Design review of a helical minibinder against a Hyalangium ubiquinone biosynthesis protein

The starting design was a 77-residue minibinder with two helices laid against a ubiquinone biosynthesis protein from Hyalangium, or possibly one domain of it. All structures and binding outcomes here were computed, and none was tested experimentally.

Target sequence: MFALPLIVRGGHAFLRLVQDLNRLDEVFRLIESLHDNPRISEQLVEGHRQTPHGARALQEKPRLGKIDLEALGRLPEGTFGHEYARFMRRHGLDPASLPVKPVEDDASFIEAHLRETHDLWHVVTGFEPDVAGELGLQAFYLAQFPNRVALAILSAGMMNTLIYGFEDSAARMTQIARGWTLGRRARPLFGTDWKQLWATPMTEVRAKLGLELKAVDVVTPEMIPQDVAREPVARA

Starting binder: DEDDEDDEEIEEKIEELEEALEEFLDDAGDVVDNIRNNDDLDEQEKLALILAVAQLVKVVLKAAVEEYEELQEELEE

In silico complex, binder last:
């Protein structure tokens, strides 16, 4: 198969995401075009390496391994593993359907780990996998680490909103604001050893990660009428 | 004989590049059409969005032309 230039592949994937943010295949094409660029890949690795939690994650390289959704579904309600299994079932998602990428170095680990854990991030943060929720999760990623993929997806989302979905702009911006705020406040999620948390209650998982979801539920700004006559700036 | 097979591979790559570019340009045209036909956008908003799409097309086209020129040089050695 002929490998098109990275800019051609990435530019086309970006444009198709502007047209339809639900194209998961184009999300993967965009991710690959960006991560196949050595400069971008190196920047991502260095961003993680410069933090104590990222450096530890790169050294330990925790992986999910094979996930048994039926076994997780038998865990008690309210546990992380049960809620993950329920999320995957509700949305028709199967972790075994994702291609496994070999991990040969720090860069490939970051990509493989983020890919295999993306749906876990949805579950612990509470962002639904619809357009507004996905944009919120991308803002969460960007708040946690330098992430060109997240910024590119957010950019495509902004263009999609303006051209195709302006009626959803408030809902999407609300989720983006929630995601950024939650991500800045939470402890780092990258490199978490999620396998050790399956039987843990979700409330305890969120507490461990500093995910205070209710604290950001009221981030939605209320419009304050600025076109109403108001007092001049006070003297002195 | 082996040189002829290499030329065929290069010519196939050129065709794939041309097809990919045609698909890209068709998709860009569809986005522009949706901008032009959006009754909720004023003329300044439409122009700004069309220029943004045009910048993306410019970047992609430059990369495609550079690849095409490299493949043509391989044929003309």
């Amino acid at each position: 198969m002929f490998a098109l230039p990275l800019i051609v592949r990435g530019g086309h994937a970006f444009l198709r995401l502007v047209q339809d943010l639900n194209r998961l295949d184009e999300v993967f094409r965009l991710i690959e075009s960006l991560h196949d660029n050595p400069r971008i890949s190196e920047q991502l690795v260095e961003g993680h390496r410069q933090t104590p939690h990222g450096a530890r994650a790169l050294q330990e390289k925790p992986r999910l391994g094979k996930i048994d959704l039926e076994a997780l579904g038998r865990l008690p309600e309210g546990t992380f593993g049960h809620e993950y299994a329920r999320f995957m079932r509700r949305h028709g998602l199967d972790p075994a359907s994702l291609p496994v990428k070999p991990v040969e170095d720090d860069a490939s680990f970051i990509e493989a780990h983020l890919r295999e854990t993306h749906d876990l991030w949805h579950v612990v943060t509470g962002f639904e996998p619809d357009v507004a929720g996905e944009l919120g999760l991308q803002a969460f990623y960007l708040a946690q680490f330098p992430n060109r993929v997240a910024l590119a997806i957010l950019s495509a989302g902004m263009m999609n909103t303006l051209i195709y979905g302006f009626e959803d702009s408030a809902a999407r911006m609300t989720q983006i604001a929630r995601g950024w705020t939650l991500g800045r406040r939470a402890r780092p999620l990258f490199g978490t050893d999620w396998k050790q948390l399956w039987a843990t209650p979700m409330t305890e998982v969120r507490a461990k990660l500093g995910l205070e979801l209710k604290a950001v539920d009221v981030v939605t700004p209320e419009m304050i009428p600025q076109d109403v006559a108001r007092e001049p700036v006070a003297r002195a | 004989d082996e040189d002829d097979e290499d030329d065929e591979e290069i010519e196939e790559k050129i065709e794939e590049l041309e097809e990919a570019l045609e698909e890209f340009l068709d998709d860009a045209g569809d986005v522009v059409d949706n901008i032009r036909n959006n009754d909720d956008l004023d003329e300044q908003e439409k122009l700004a969005l069309i220029l943004a799409v045009a910048q993306l097309v410019k970047v992609v086209l430059k990369a495609a032309v550079e690849e095409y020129e490299e493949l043509q040089e391989e044929l003309e050695e």

The binder's first helix ran from the target's N-terminal loop along the adjoining helix. Binder Lys13 and Glu16 touched target Phe2, Phe24 lay against target His12 and Leu15, and Glu23 and Asp27 paired with target Arg16. The second helix placed Leu56, Val60 and Ala63 along the target's Ile7 to Leu15 stretch, while the region around the binder's turn met target Leu162, Ile163 and Tyr164.

Each candidate was compared with its parent, the best design up to that point. Mutated residues always belong to the binder.

1. The first candidate combined Asp27→His, Val31→Asn, Leu56→Tyr and Val59→Leu. Asp27 had bonded to target His12 and Arg16, Val31 and Leu56 had flanked target Leu15, and Val59 had grazed target Ile7. Predicted affinity fell relative to the parent. No reliable pose emerged, though losing a salt bridge while disturbing nonpolar packing was a plausible cause.

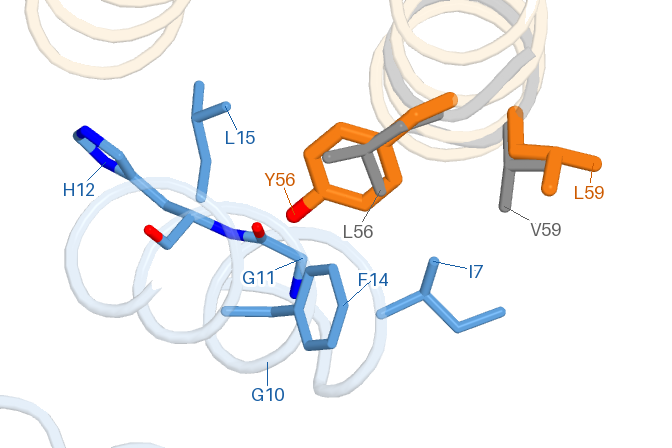
Leu56→Tyr and Val59→Leu overlaid on the parent's pose near target Ile7, Gly11 and Leu15, with old side chains gray, new ones orange and target residues blue. Dashes in these pictures mark polar contacts in a single prediction; the text follows the consensus of the predictions, so the two can differ.

2. Asp6→Arg, Glu16→Tyr, Ala20→Gln and Asn34→Asp came next. Asp6 had no steady contact, while the others had touched target Phe2, Leu4 and Tyr164, respectively. The modelled interaction was stronger than the parent's, and this candidate became the parent. Tyr16 covered target Phe2 and Leu4, Gln20 stayed on Leu4, and Asp34 added a hydrogen bond to Tyr164. The ring on a nonpolar loop and the new bond could both have helped.

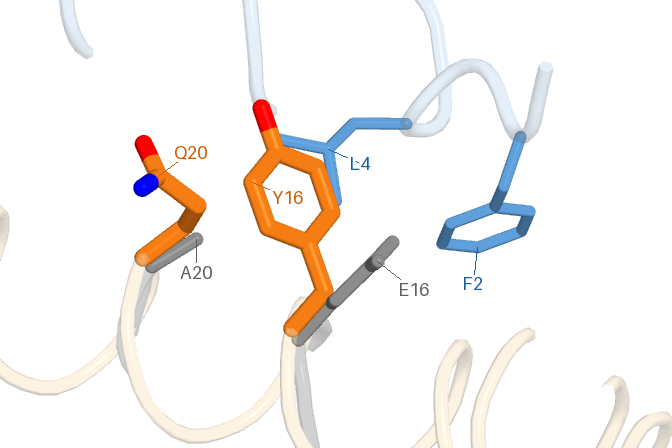
Glu16→Tyr and Ala20→Gln beside target Phe2 and Leu4.

3. Lys13→Glu and Leu71→Phe altered two residues touching target Phe2, and Leu56→Phe altered one touching target Leu15. The binder showed a predicted loss in affinity. Glu13 and Phe71 no longer held Phe2, and Phe56 traded Leu15 for target Gly11 and Phe14, apparently a poor exchange overall.

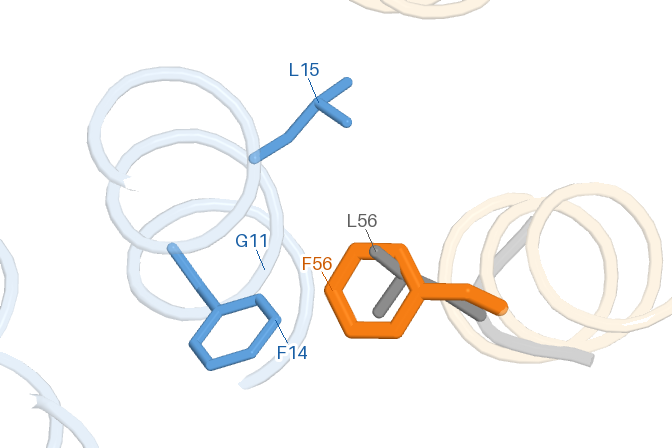
Leu56→Phe among target Gly11, Phe14 and Leu15.

4. This candidate carried Leu17→Tyr, Asp27→Ala, Val59→Leu and Leu71→Met, at positions facing target Leu4, the His12 and Arg16 pair, Ile7 and Phe2, respectively. Computed affinity dropped sharply. The complex could not be placed with confidence, but alanine could supply neither of Asp27's polar bonds.

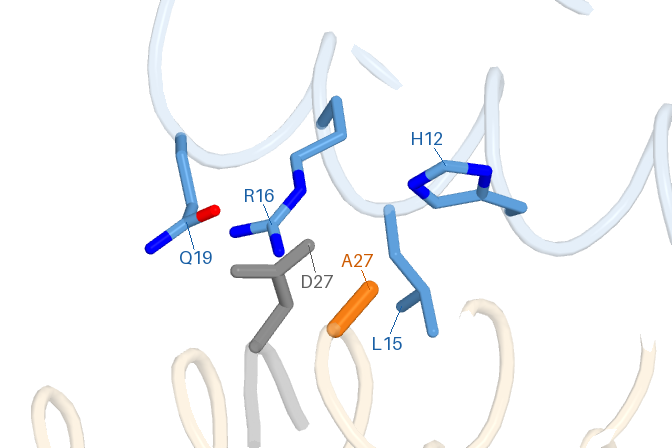
Asp27→Ala near target His12 and Arg16.

5. Gln20→His, Asp30→Ser and Glu67→Gln replaced residues that had met target Leu4, the edge of Gln19, and Phe2 and Pro5, respectively. The predicted interaction was weaker than the parent's. Those contacts survived, and His20 even gained a hydrogen bond to target His12, so contacts did not explain the decline.

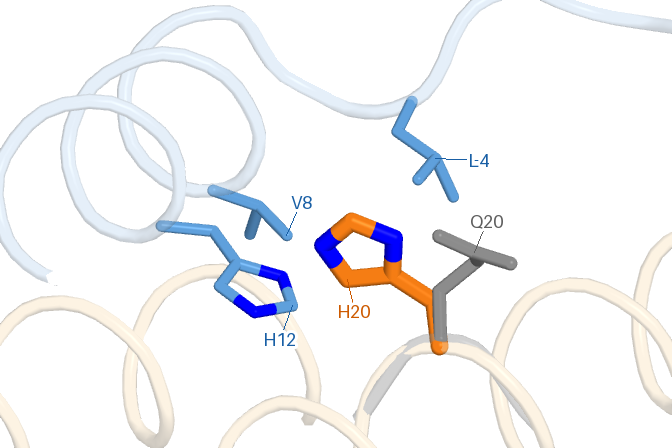
Gln20→His with target Leu4, Val8 and His12.

6. Lys13→Arg, Gln20→Phe, Asp27→Ser and Val31→Ile spanned the first helix, whose old residues had touched target Phe2, Leu4, His12 and Arg16, and Leu15 and Gln19, in that order. A large loss in affinity was predicted, and the pose was uncertain. Removing the charge opposite Arg16 was again a suspect.

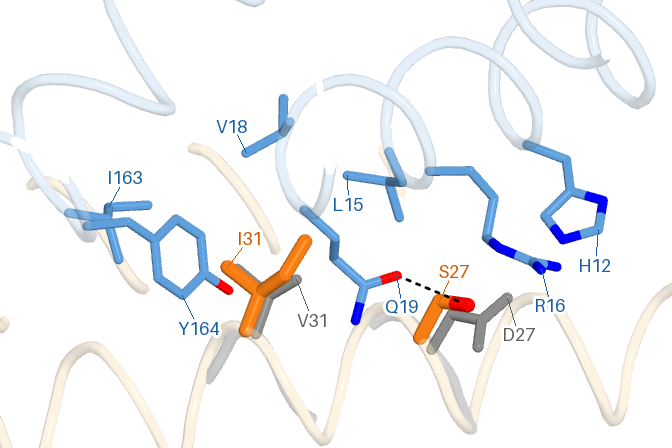
Val31→Ile and Asp27→Ser near target His12, Leu15, Arg16 and Gln19.

7. The mutations were Phe24→Trp, Asn38→Ala, Leu41→Arg and Ala63→Glu. Phe24 had rested on target His12 and Leu15, Asn38 had bonded to the target Ile163 backbone, Leu41 had brushed target Leu162, and Ala63 had met target Ile7. Expected affinity fell steeply, with no dependable pose. Added bulk, charges beside nonpolar residues and the missing amide were all possible causes.

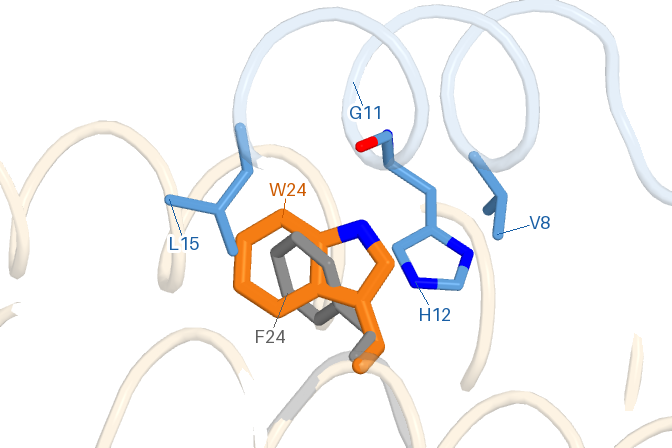
Phe24→Trp near target Val8, Gly11, His12 and Leu15.

8. Lys13→His changed a contact with target Phe2, alongside Gln55→Ala and Val65→Gln at positions without steady contacts. The computed interaction was stronger, and all three mutations were carried forward. His13 kept Phe2 and hydrogen-bonded to the target Ala3 backbone. A ring able both to pack and to bond probably suited this loop, although its effect was not isolated.

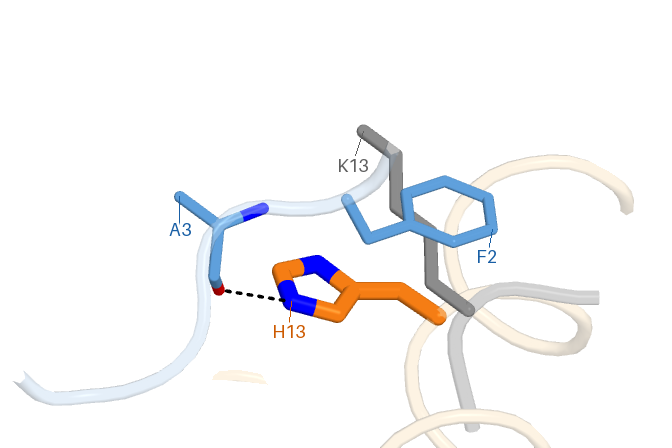
Lys13→His beside target Phe2 and Ala3.

9. His13→Arg, Leu25→Phe, Val31→Ile and Leu56→Thr were tried together. His13 had held target Phe2 and Ala3, Leu25 had no steady partner, and the other two had touched target Leu15. The binder lost predicted affinity against the parent. Packing was retained, and binder Val60 gained target Gly11, but Arg13 lacked the Ala3 bond, a likely cost.

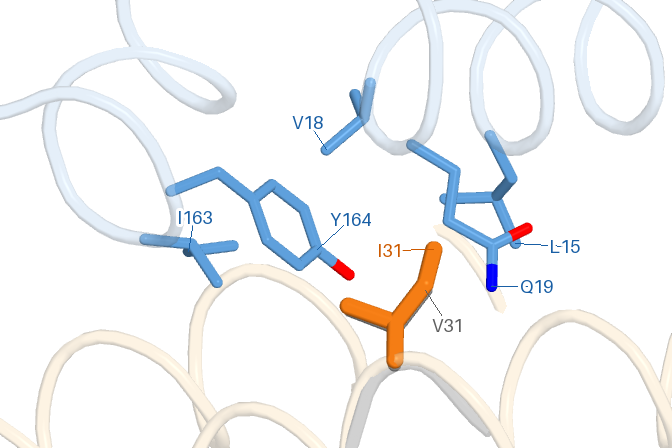
Val31→Ile among target Leu15, Gln19 and Ile163.

10. Asp1→Ser, Leu51→Gln, Ala52→Arg and Glu70→Lys lay outside the main interface, with only Ala52 grazing target Met159. Predicted affinity rose, making this the new parent. Arg52 likewise only skimmed Met159, and the others formed no steady contacts. The gain had no visible explanation at the interface, though the binder had become less negatively charged.

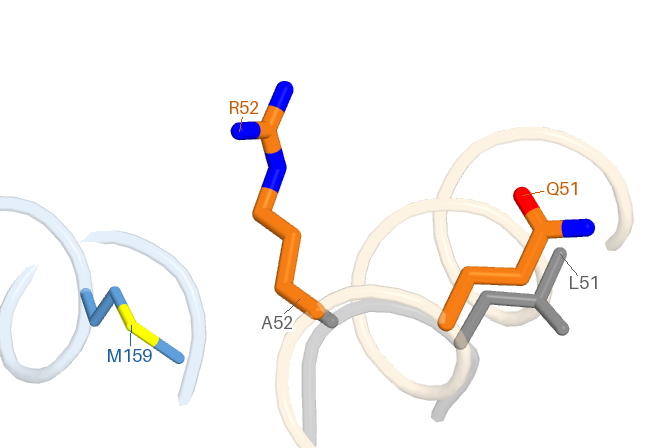
Ala52→Arg and Leu51→Gln near target Met159.

11. Glu9→Val, Glu23→Tyr, Phe24→Gln and Arg52→Phe replaced contacts with target Phe2, Arg16, His12 and Leu15, and marginally Met159, in that order. The modelled interaction was far weaker than the parent's. Without a trustworthy pose, the loss of a salt bridge and its neighboring aromatic ring remained only a likely explanation.

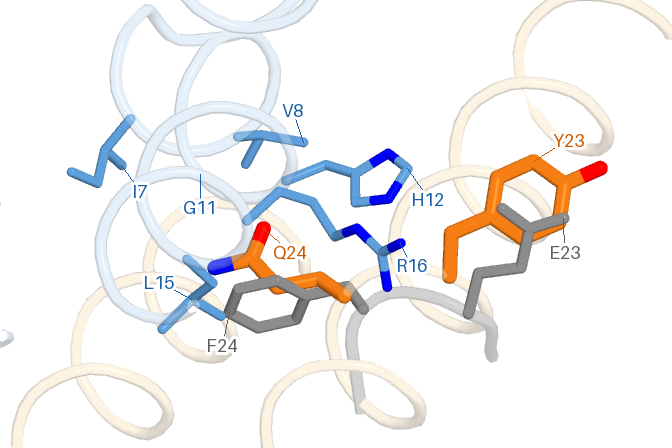
Phe24→Gln and Glu23→Tyr near target His12, Leu15 and Arg16.

12. This candidate made Glu9→Asp, Leu56→Trp and Ala63→Arg, where the parent had touched target Phe2, Leu15 and Ile7, respectively. The predicted loss in affinity was large. Asp9 scarcely reached Phe2, while Arg63 stayed on Ile7. Trp56 bonded to the target Gly11 backbone and packed against Gly11 and Phe14, but left Leu15. As with phenylalanine, the ring seemed a poor substitute for leucine.

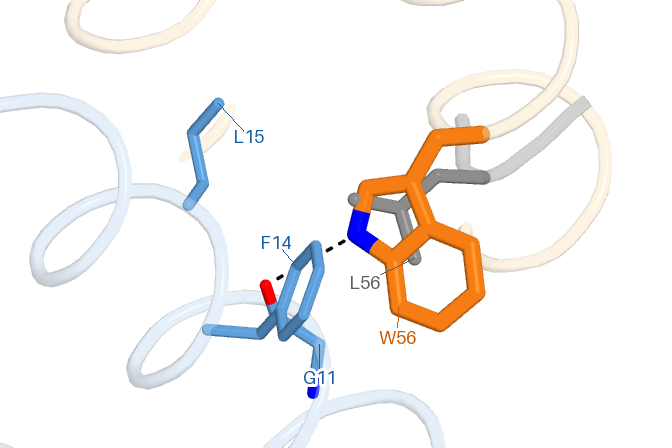
Leu56→Trp among target Gly11, Phe14 and Leu15.

13. Glu9→Pro and His13→Asn altered residues on target Phe2, Asp27→Val altered the partner of target His12 and Arg16, and Leu41→Arg altered a faint contact with target Leu162. Computed affinity fell heavily. Val27 packed against target Leu15, Arg16 and Gln19 without polar bonds, Asn13 lost the bond to target Ala3, and Pro9 and Glu12 of the binder left Phe2. New bonds, including Arg41 to the Leu162 backbone and binder Asp4 to target Arg9, apparently could not compensate.

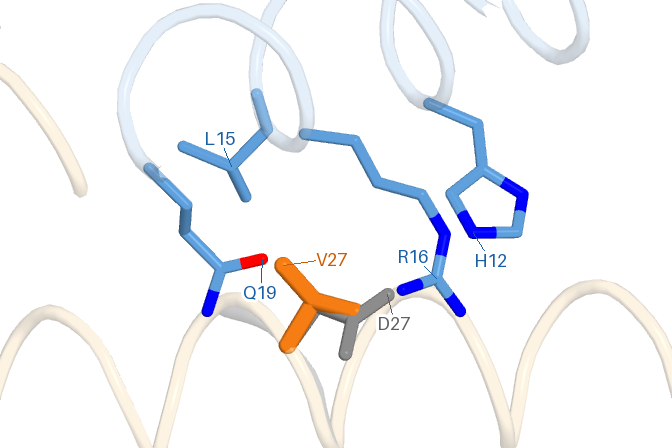
Asp27→Val with target His12, Leu15, Arg16 and Gln19.

14. The next set was Glu12→Asp, Asp27→Phe, Asp30→Asn and Asn38→Ser. The old residues had met target Phe2, His12 and Arg16, the edge of Gln19, and the Ile163 backbone, respectively. The predicted interaction was much weaker. Phe27 offered only packing, Ser38 lost the backbone bond, and binder Val31 and Leu49 slipped off target Leu15 and Ile163. Binder Asp40 also approached target Glu167, probably adding repulsion.

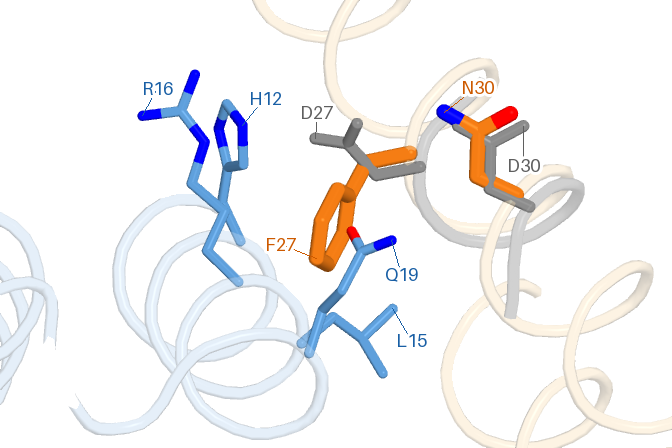
Asp27→Phe and Asp30→Asn near target His12, Arg16 and Gln19.

15. His13→Lys and Tyr16→Glu restored starting residues where the parent had gripped target Met1 through Leu4, while Val31→Ile and Leu56→Ile changed two contacts with target Leu15. A loss in affinity was predicted. Both isoleucines kept Leu15, but the bond to target Ala3 vanished and Glu16 hardly reached the loop, supporting the value of the two rings.

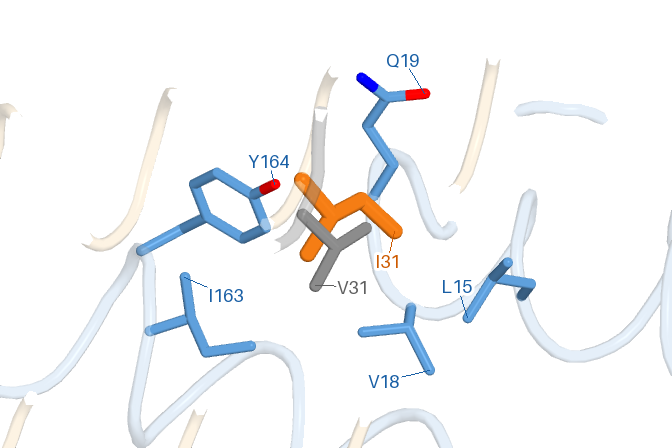
Val31→Ile beside target Leu15, Val18 and Gln19.

16. Glu9→Asn and His13→Trp changed residues on target Phe2, Glu23→Gln changed a partner of target Arg16, and Leu56→Trp changed one of target Leu15. Modelled affinity dropped far below the parent's. Trp13 packed against the loop without bonding to it, binder positions 9, 12 and 16 lost Phe2, and Trp56 again left Leu15. Gln23 reduced a salt bridge to a hydrogen bond. These losses probably added up.

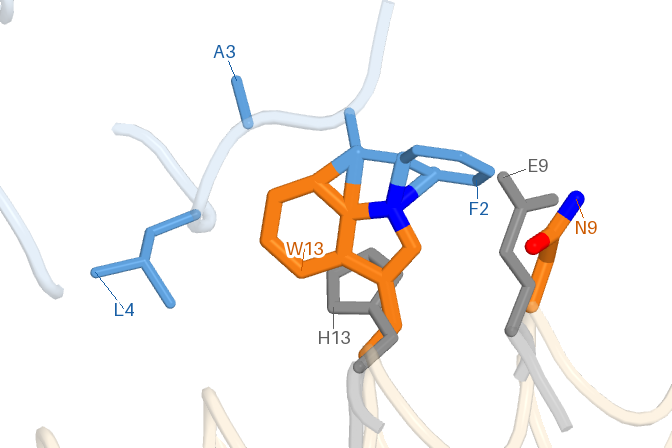
His13→Trp and Glu9→Asn beside target Phe2, Ala3 and Leu4.

17. His13→Arg, Phe24→Leu and Val31→Ile replaced residues touching target Phe2 and Ala3, His12 and Leu15, and Leu15 and Gln19, respectively. The predicted interaction was weaker than the parent's. Packing partners were retained, and the second helix gained target Gly11 and Phe14. The missing Ala3 bond was again a likely cause, though neither other mutation could be excluded.

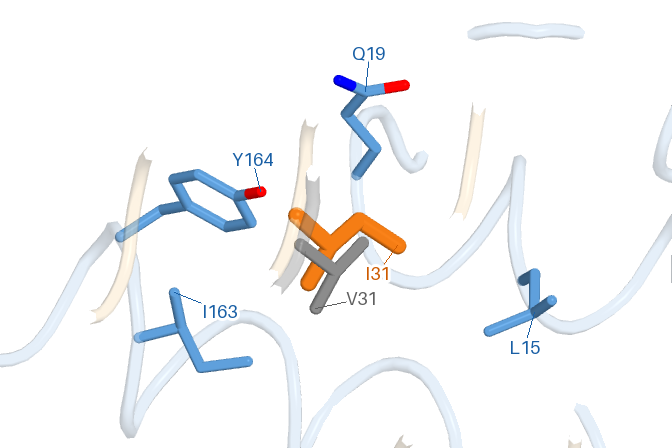
Val31→Ile with target Leu15, Gln19, Ile163 and Tyr164.

The best design was candidate 10, which also carried the mutations of candidates 2 and 8. It was predicted to bind far better than the starting design, with a confidently modelled interface.

Final binder: SEDDERDEEIEEHIEYLEEQLEEFLDDAGDVVDDIRNNDDLDEQEKLALIQRVAALVKVVLKAAQEEYEKLQEELEE

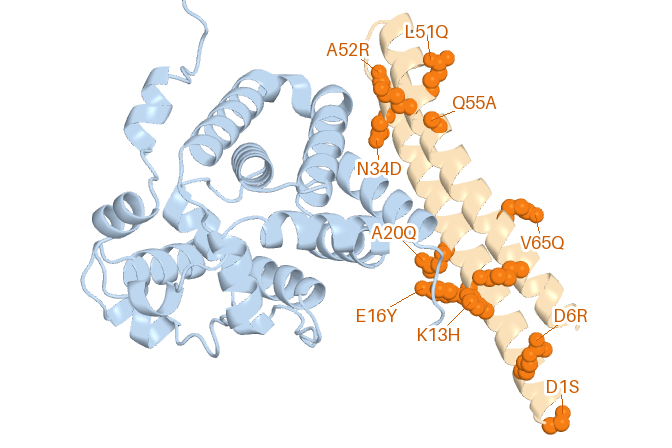
The final complex, with the target pale blue, the binder pale orange and side chains that differ from the start shown as orange spheres.

Because mutations always came in groups, the preferences at single positions remained inferences. At the target's N-terminal loop, the predictions favored binder His13, which packed on Phe2 and bonded to the Ala3 backbone, and Tyr16, which covered Met1, Phe2 and Leu4. Along the target helix, they favored acidic Glu23 and Asp27 opposite Arg16, with Asp27 also bonding to His12, and nonpolar Phe24, Val31 and Leu56 around Leu15. Near the turn, they favored Asp34 bonding to target Tyr164, Asn38 bonding to the target Ile163 backbone, and Ile35 and Leu49 providing nonpolar cover.

The predictions argued against replacing Asp27, Phe24 or, once installed, His13, and against aromatic residues at position 56 or charged ones in place of Ala63. Extra contacts were not favored when they came at the expense of these polar bonds or the packing around target Leu15.